The target was an Arm DNA-binding domain-containing protein from Chitinophagaceae.

Target sequence: MSLPIKLICRKNRVHADGTCSVFVQYCCNENQKPLFGTDVKISPIYWDSGSRCISERLPANHGDYNELNDELRACLKFIQWLYYGCFGLQLR

Starting nanobody, numbered sequentially along the chain: QVQLVESGGGLVQAGDSLRLSCAASGRTSSIKVGGWFRQALGKEREFVAVINKGVSAAYYTDSVKGRFTISRDNAKNTVYLQMNSLKPEDTAVYYCARSESLDYPDNPEDWNGDYWGQGTQVTVSS

Structure prediction before any mutation:
């Protein structure tokens, strides 16, 4: 059984400044896929949907793409820890 | 390195609320996780709550679930514990802790911090 946890950028909900929020999605089952918001916001043109990360094309004045991707990975590990390591899937 | 300072403790009556603050200073950029512990007189230190720096998710020990809320303000490098509906059994020294590690224990209640504050006393009278 694999643990379907992934990063997503909600491109259908663009903020006034042109950015989208990045979320951690935890797939509990086919009908329950809760989203957990991160503090990371990025223009959708710099989100790589295939690799599910911030593109290295991110301009330096928008942030450091390595640091932002490290933060997203830390968010992903934390959610995985709370839901996988405690009681497996917690459906509340 | 990193120093943590708790504040907001005090003497209150049962049913009251308190908000604890844990301000971090020093090299805080690598901090990933913040949490609260408490130690009642004559007892072992126990886990209360843990929160991530970047994602809005938290875990609480059962005895405080629904009454306590952990939160953070990353701009101020501060983690909070809002304690509502306080009971005399909540009387303890409350310690904040922070961690840089992503090597999580299997049970969240076994989480441990890399950095610790000095503690702040909370006393709840009946």
């Amino acid at each position: 059984m694999s643990l379907p946890i992934k990063l997503i950028c909600r491109k259908n909900r663009v903020h006034a400044d042109g950015t989208c929020s990045v979320f951690v999605q935890y797939c509990c089952n086919e009908n329950q896929k809760p989203l957990f918001g991160t503090d990371v916001k990025i223009s959708p043109i710099y989100w790589d949907s295939g690799s599910r990360c911030i593109s290295e094309r991110l301009p330096a004045n928008h942030g450091d793409y390595n640091e932002l991707n490290d933060e997203l990975r830390a968010c992903l590990k934390f959610i995985q820890w709370l839901y996988y390591g405690c009681f497996g899937l917690q459906l509340r | 390195q990193v120093q943590l300072v708790e504040s907001g403790g005090g003497l209150v009556q049962a049913g009251d609320s308190l908000r604890l603050s844990c301000a971090a200073s020093g090299r805080t950029s690598s901090i990933k996780v913040g949490g609260w512990f408490r130690q009642a007189l004559g007892k072992e230190r126990e886990f209360v709550a843990v929160i991530n720096k970047g994602v809005s998710a938290a875990y609480y020990t059962d005895s405080v679930k629904g009454r306590f809320t952990i939160s953070r303000d990353n701009a101020k490098n501060t983690v909070y514990l809002q304690m509502n509906s306080l009971k005399p059994e909540d009387t303890a020294v409350y310690y904040c802790a922070r961690s840089e590690s992503l090597d999580y224990p299997d049970n969240p209640e076994d989480w441990n911090g890399d950095y610790w504050g000095q503690g702040t006393q909370v006393t709840v009278s009946s």

All structures and binding outcomes here were predicted by computation, and none was measured in an assay.

## Mutant 1: K32Y

K32Y replaced a lysine in the nanobody's CDR1 that only grazed target Ala74. Due to this substitution, the predicted interaction was reinforced, and the mutant became the best design so far. Tyr32 lay against target Asp70 and Ala74, and its ring probably covered this helical surface better than a flexible lysine. The gain came despite the loss of backbone hydrogen bonds from binder Ser56 to target Gly37 and from binder Leu102 to target Lys77.

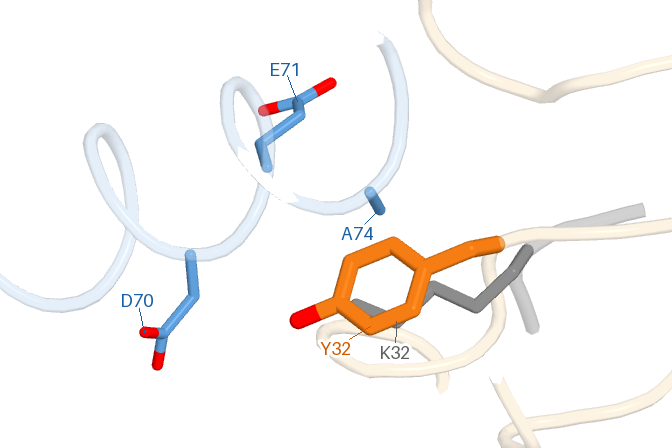
K32Y beside target Asp70, Glu71 and Ala74, with the old side chain gray, the new one orange and target residues blue. The close-ups each come from a single predicted structure, whose polar contacts are dashed; a bond that most other predictions lack is treated as absent in the text.

## Mutant 2: V55P, L102Y, P108L

V55P changed a CDR2 valine that touched target Phe36, Cys75 and Ile79. In CDR3, L102Y replaced a contact with target Ala74 and Lys77, and P108L one with Trp81 and Leu82. The predicted affinity class was severely compromised, and all three were dropped. No reliable binding pose emerged. Adding or removing a proline may have reshaped a loop, but the substitutions could not be judged separately.

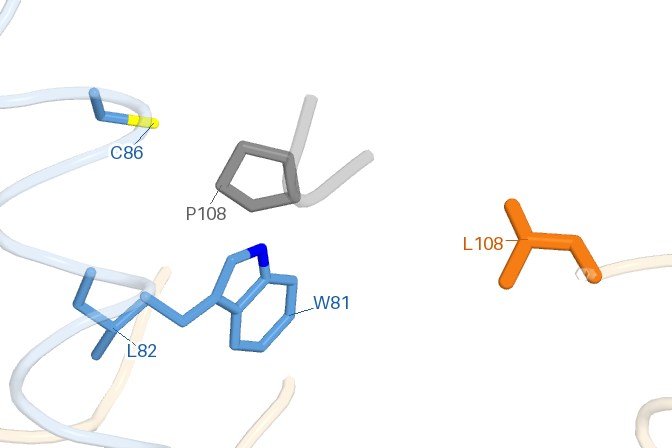
P108L overlaid on the earlier design's pose, near target Trp81, Leu82 and Cys86.

## Mutant 3: V55L

V55L lengthened the CDR2 side chain that met target Phe36, Cys75 and Ile79. Predicted affinity was retained at about the level of the best design so far, which stayed unchanged. Leu55 touched target Thr38, Cys75, Phe78 and Ile79, while binder Ala57 traded target Phe78 for Phe36. The hydrophobic contacts seemed to have been redistributed with no net benefit.

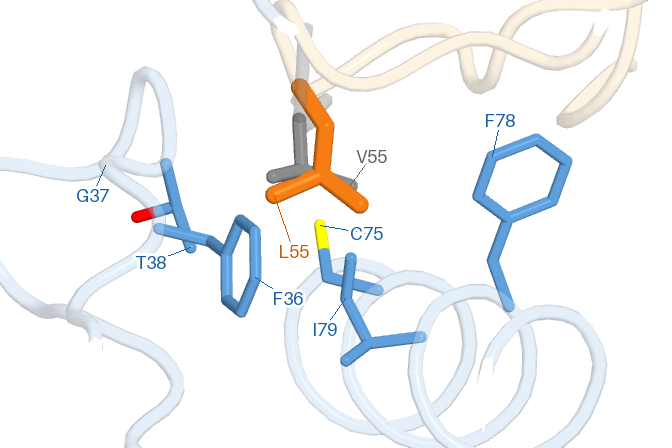
V55L among target Phe36, Thr38, Cys75, Phe78 and Ile79.

## Mutant 4: Y104N

Y104N removed a CDR3 ring that rested against target Lys77, Phe78 and Trp81. Due to this substitution, the predicted interaction was badly undermined, and Tyr104 was kept. The mutant could not be placed on the target with confidence. A small, polar asparagine was probably a poor replacement for a broad ring next to two aromatic side chains.

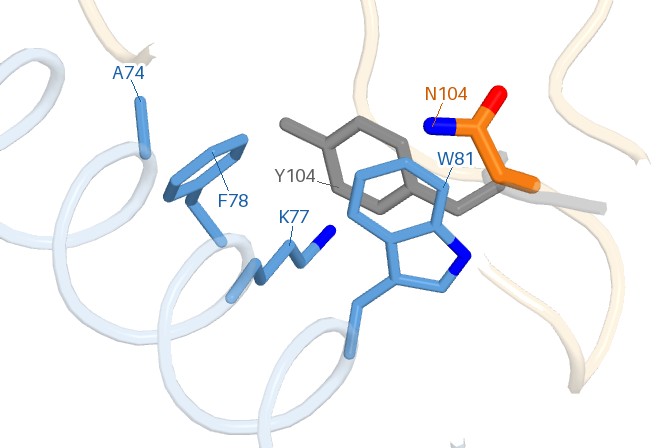
Y104N near target Ala74, Lys77, Phe78 and Trp81.

## Mutant 5: Y104R

Y104R put arginine in place of the same tyrosine, the partner of target Lys77, Phe78 and Trp81. The predicted affinity class was compromised, though less than with asparagine, and the mutant was set aside. Its pose was also uncertain. Arginine's long chain might have replaced some of the ring's surface, but would have brought a positive charge close to target Lys77.

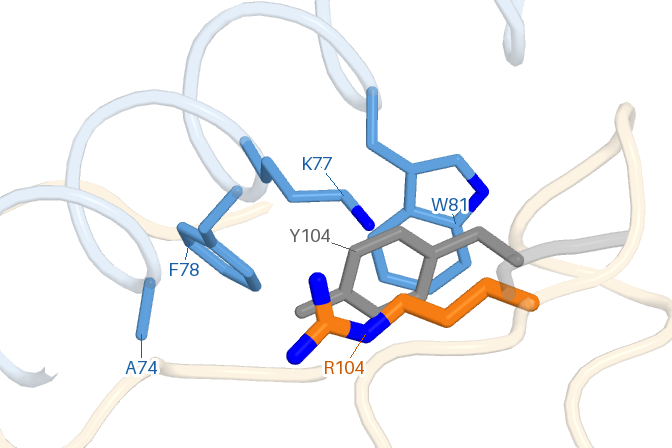
Y104R near target Ala74, Lys77, Phe78 and Trp81.

## Mutant 6: K53R

K53R exchanged a CDR2 lysine that had only slight contact with target Asp39 and Glu71. Predicted affinity improved over the best design so far, and Arg53 was carried forward. It formed a salt bridge with target Glu71, while binder Ala57 lost contact with target Phe78. The charge was unchanged, so the benefit likely came from arginine's longer reach and its guanidinium group, which pairs well with a carboxylate.

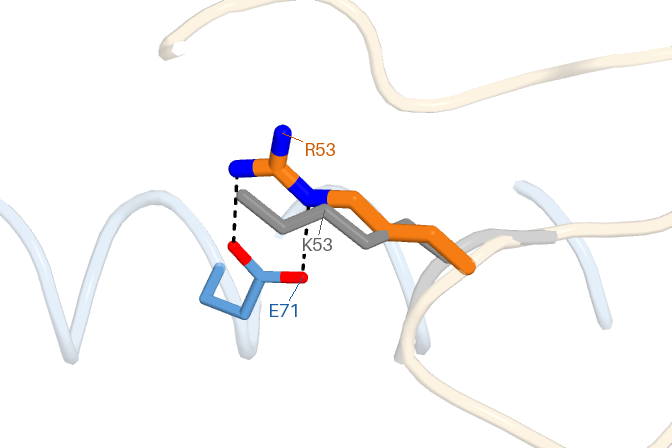
K53R beside target Glu71.

## Mutant 7: N52I, V55L, E100G

In CDR2, N52I replaced a residue touching target Phe78, and V55L one touching Phe36, Cys75 and Ile79. In CDR3, E100G removed a glutamate with no lasting target contact. Due to these substitutions, the predicted interaction was reinforced, and all three entered the best design so far.

Ile52 met target Ala74 as well as Phe78, and Leu55 added Thr38 and Phe78 to valine's partners. Gly100 made no steady contact, and binder Val33 lost target Phe78. Fuller hydrophobic packing, a lost negative charge or a more flexible CDR3 could each have contributed, although V55L alone had made little difference.

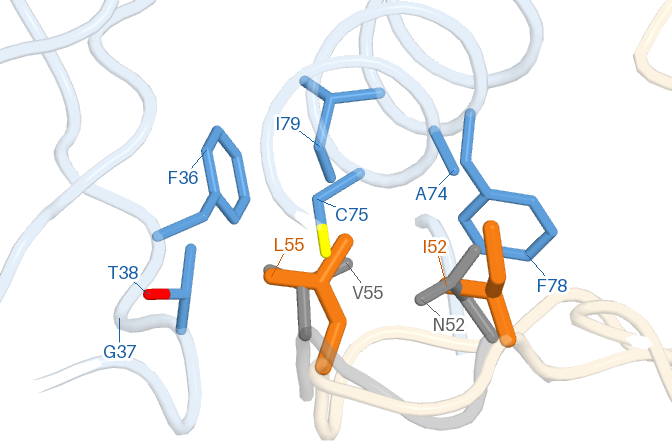
V55L and N52I among target Phe36, Thr38, Ala74, Cys75, Phe78 and Ile79.

## Mutant 8: S56R

S56R enlarged a CDR2 serine that no longer had a steady target contact. The predicted affinity class was unaltered, and the substitution was not adopted. Arg56 merely brushed target Gly37, so the added length and charge apparently found no useful partner.

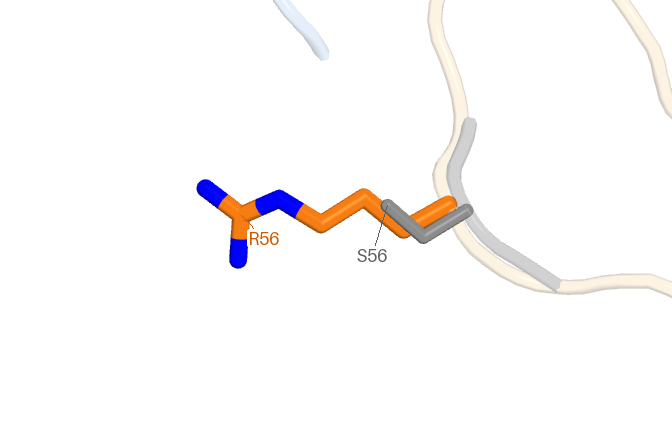
S56R, with no target residue close enough to be drawn.

## Mutant 9: I52M

I52M replaced the CDR2 isoleucine lying against target Ala74 and Phe78. Predicted affinity stayed close to that of the best design so far, and Ile52 remained. Met52 also reached target Cys75, binder Val33 regained target Phe78, and binder Arg53 recovered its salt bridge to target Glu71, which had lapsed. Binder Leu55 lost target Phe36, and the changes appeared to balance out.

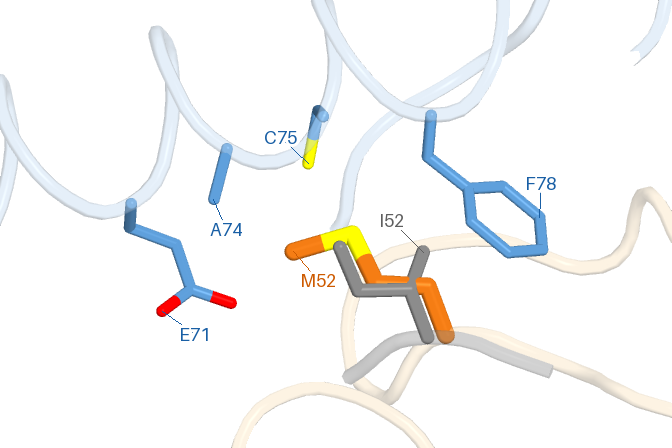
I52M near target Glu71, Ala74, Cys75 and Phe78.

## Mutant 10: R53Q, Y104F, P105I

R53Q removed a CDR2 charge that by then only skimmed target Glu71 and Cys75. In CDR3, Y104F took the hydroxyl off the ring facing target Lys77, Phe78 and Trp81. P105I replaced a proline that lay against target Trp81 and hydrogen-bonded to it through its own backbone.

Due to these substitutions, the predicted interaction was heavily undermined, and none was kept. No dependable pose was found. Keeping a ring at position 104 was not enough in this combination, but whether the hydroxyl, the proline or the charge mattered was unresolved.

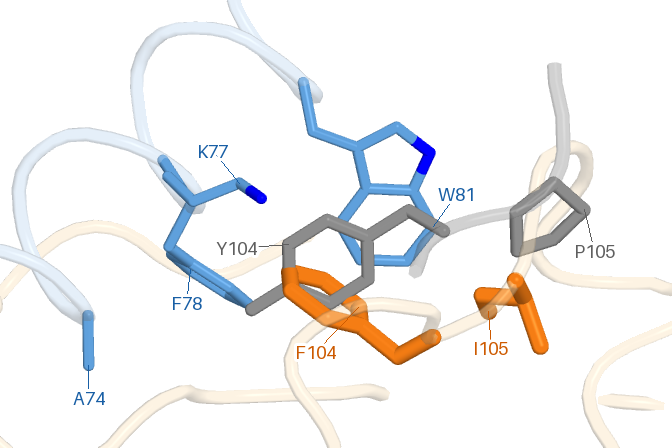
Y104F and P105I overlaid on the earlier design's pose, near target Ala74, Lys77, Phe78 and Trp81.

## Mutant 11: I52N

I52N restored the original CDR2 asparagine where isoleucine touched target Ala74 and Phe78. The predicted affinity class was unaltered, and Ile52 stayed. Asn52 hydrogen-bonded to the backbone of target Ala74 and touched Cys75 and Phe78, while its binder neighbors shifted contacts much as they had with methionine. A polar bond could apparently stand in for hydrophobic packing here, which suggested that N52I alone did not explain the gain in mutant 7.

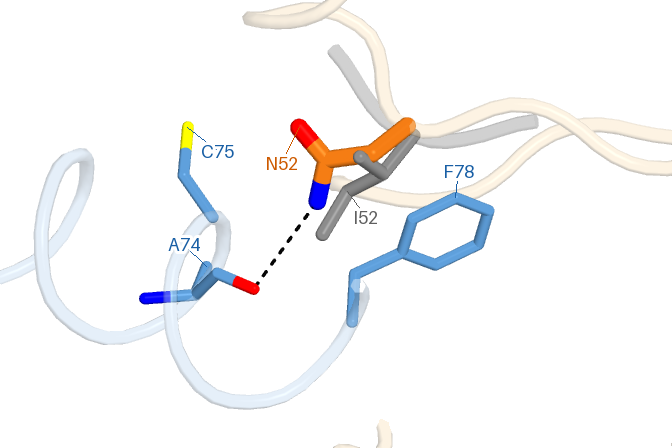
I52N near target Ala74, Cys75 and Phe78.

## Mutant 12: Y59V

Y59V shrank a CDR2 tyrosine that rested on target Leu82. Predicted affinity was greatly diminished versus the best design so far, and the substitution was discarded. Val59 touched target Leu82, Cys86 and Phe87, and binder Pro108 gained Cys86. However, binder Pro105 and Trp111 lost target Trp81, and Pro108 lost Leu82. The tyrosine may have helped seat CDR3 on the helix, a role the new contacts did not make up for.

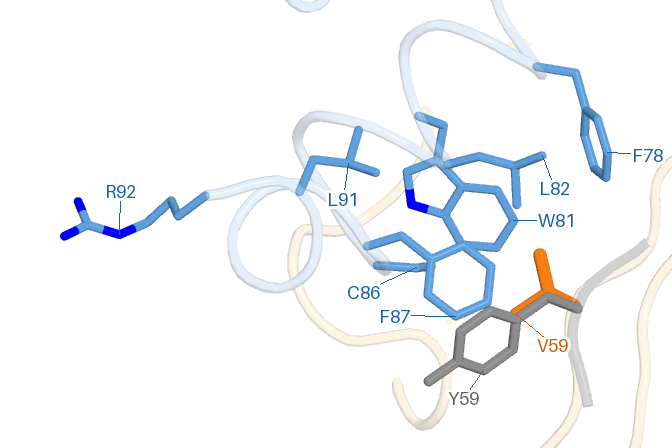
Y59V near target Trp81, Leu82, Cys86 and Phe87.

## Mutant 13: I52D, R53F, Y104V

In CDR2, I52D put a charge where isoleucine met target Ala74 and Phe78, and R53F replaced an arginine lightly touching Glu71 and Cys75. Y104V removed the CDR3 ring against target Lys77, Phe78 and Trp81. Due to these substitutions, the predicted interaction was strongly undermined, and all were dropped. The pose could not be established. Losing Tyr104 fitted the earlier results, though an aspartate on a nonpolar surface or the missing arginine could also have hurt.

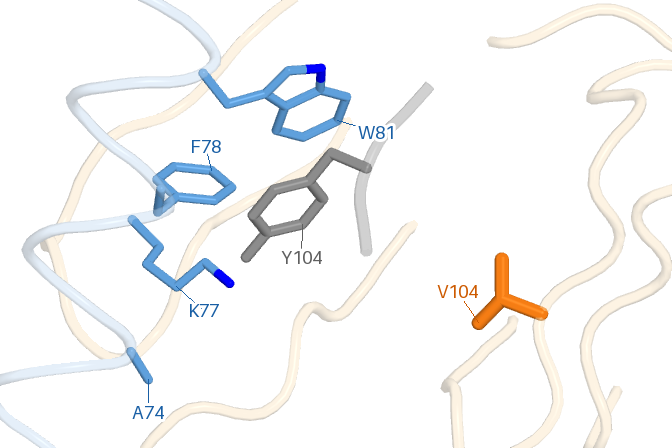
Y104V overlaid on the earlier design's pose, near target Ala74, Lys77, Phe78 and Trp81.

## Mutant 14: Y59E

Y59E introduced an acid at the CDR2 tyrosine contacting target Leu82. The predicted affinity class was compromised, and Tyr59 was kept. Glu59 lay against target Leu82 and Leu89, unpromising company for a carboxylate, and binder Pro108 again lost target Leu82. Since valine had fared even worse while disturbing more of CDR3, the missing ring was a likelier common cause than charge.

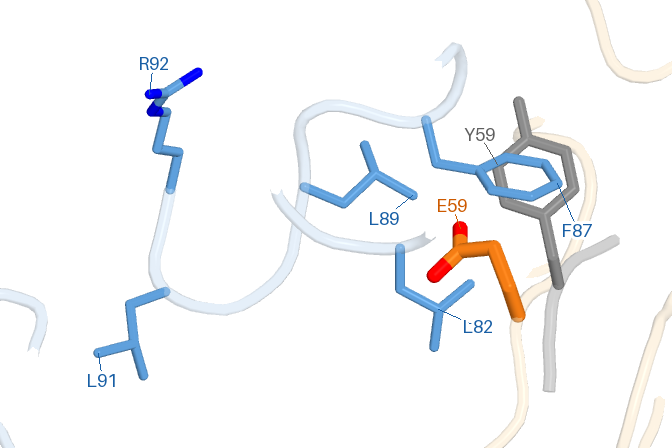
Y59E near target Leu82, Phe87, Leu89, Leu91 and Arg92.

## Mutant 15: G54R, Y59S, Y104A

G54R added a side chain to the CDR2 glycine whose backbone hydrogen-bonded to that of target Asp39. Y59S removed the ring on target Leu82, and Y104A the ring on Lys77, Phe78 and Trp81. Predicted affinity fell far below that of the best design so far, and the mutant was not retained.

Arg54 kept the backbone bond, touched target Val40 and Cys75, and joined binder Arg53 in forming salt bridges to target Glu71. Ser59 scarcely reached target Leu82, and Ala104 kept only Trp81. Binder Asn74 lost its hydrogen bond to target Asp39, and binder Pro105 its packing against Trp81. Losing both tyrosines probably outweighed the salt bridges, although G54R was never assessed alone.

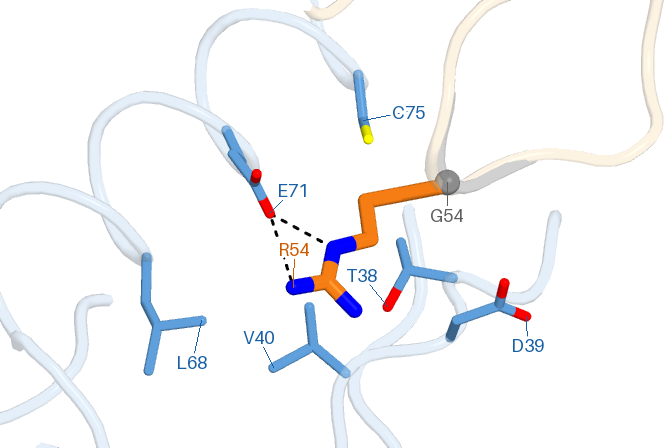
G54R near target Thr38, Asp39, Val40, Glu71 and Cys75.

## Mutant 16: P108R

P108R replaced a CDR3 proline that sat against target Trp81 and Leu82. Due to this substitution, the predicted interaction was reinforced, and the mutant became the best design so far. Arg108 kept those contacts and added hydrogen bonds to the backbone of both residues. Carbonyl groups near the end of a helix often lack partners, so they likely suited arginine's donors, which proline could not supply.

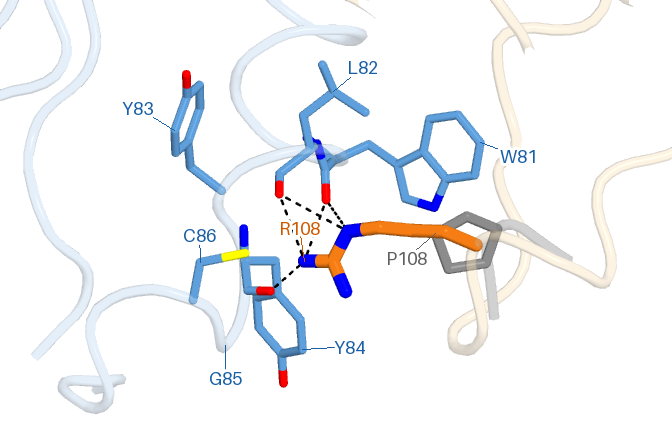
P108R beside target Trp81, Leu82, Tyr83, Tyr84, Gly85 and Cys86.

## Mutant 17: L55Y

L55Y enlarged the CDR2 leucine nestled among target Phe36, Thr38, Cys75 and Ile79. The predicted affinity class was sharply compromised, and Leu55 stayed. No trustworthy pose was obtained. This site between strand and helix had accepted valine and leucine, so tyrosine was probably too bulky or its hydroxyl too polar.

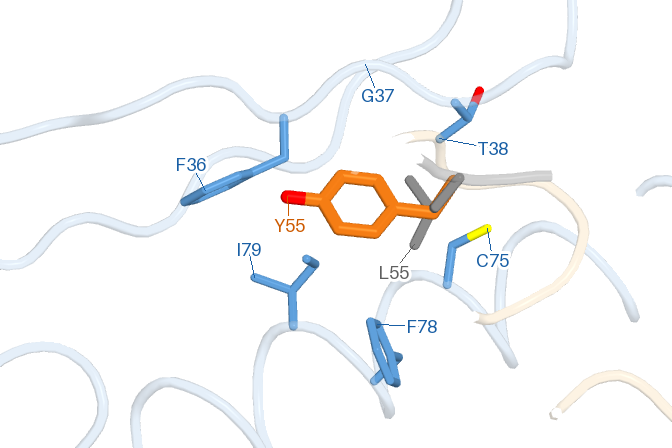
L55Y among target Phe36, Thr38, Cys75, Phe78 and Ile79.

## The final design and the target's preferences

The best design overall was mutant 16, carrying K32Y, N52I, K53R, V55L, E100G and P108R. It was predicted to bind far better than the start, with moderate confidence in the modelled interface.

Final nanobody: QVQLVESGGGLVQAGDSLRLSCAASGRTSSIYVGGWFRQALGKEREFVAVIIRGLSAAYYTDSVKGRFTISRDNAKNTVYLQMNSLKPEDTAVYYCARSGSLDYPDNREDWNGDYWGQGTQVTVSS

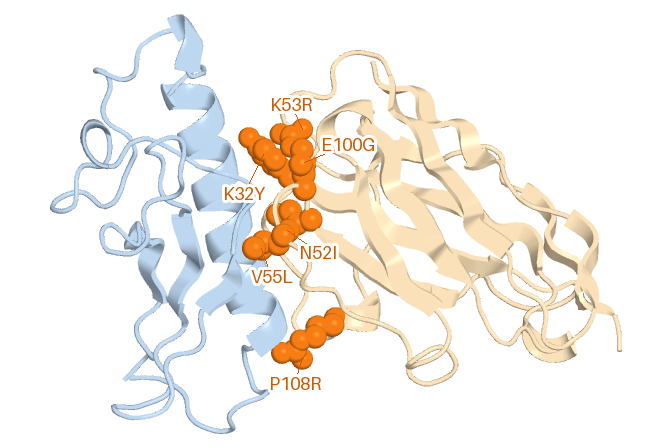
The whole final complex, with the target pale blue, the binder pale orange and side chains that differ from the start as orange spheres.

The predictions favored covering the target's helical face around Ala74, Lys77, Phe78, Trp81 and Leu82 with aromatic and aliphatic side chains. Binder Tyr104 and Tyr59 were preferred over every replacement tried, and Val50, Leu102, Pro105 and Trp111 completed that surface, while Tyr32 extended it toward target Asp70 and Glu71. Binder position 55 suited valine or leucine, and position 52 accepted isoleucine, methionine or asparagine.

Polar groups were favored where they had a specific partner. Binder Arg108 bonded to the backbone of target Trp81 and Leu82. Arginine was also preferred over lysine at binder position 53, near target Glu71, though that salt bridge was not steady in the final design. Target Asp39 was held by the binder's Gly54 backbone and framework residues Arg72 and Asn74.

The predictions argued against giving up the rings at binder positions 59 and 104, or putting tyrosine at 55. An arginine without a partner, as at 56, added nothing, and new contacts did not pay off when those around target Trp81 were lost.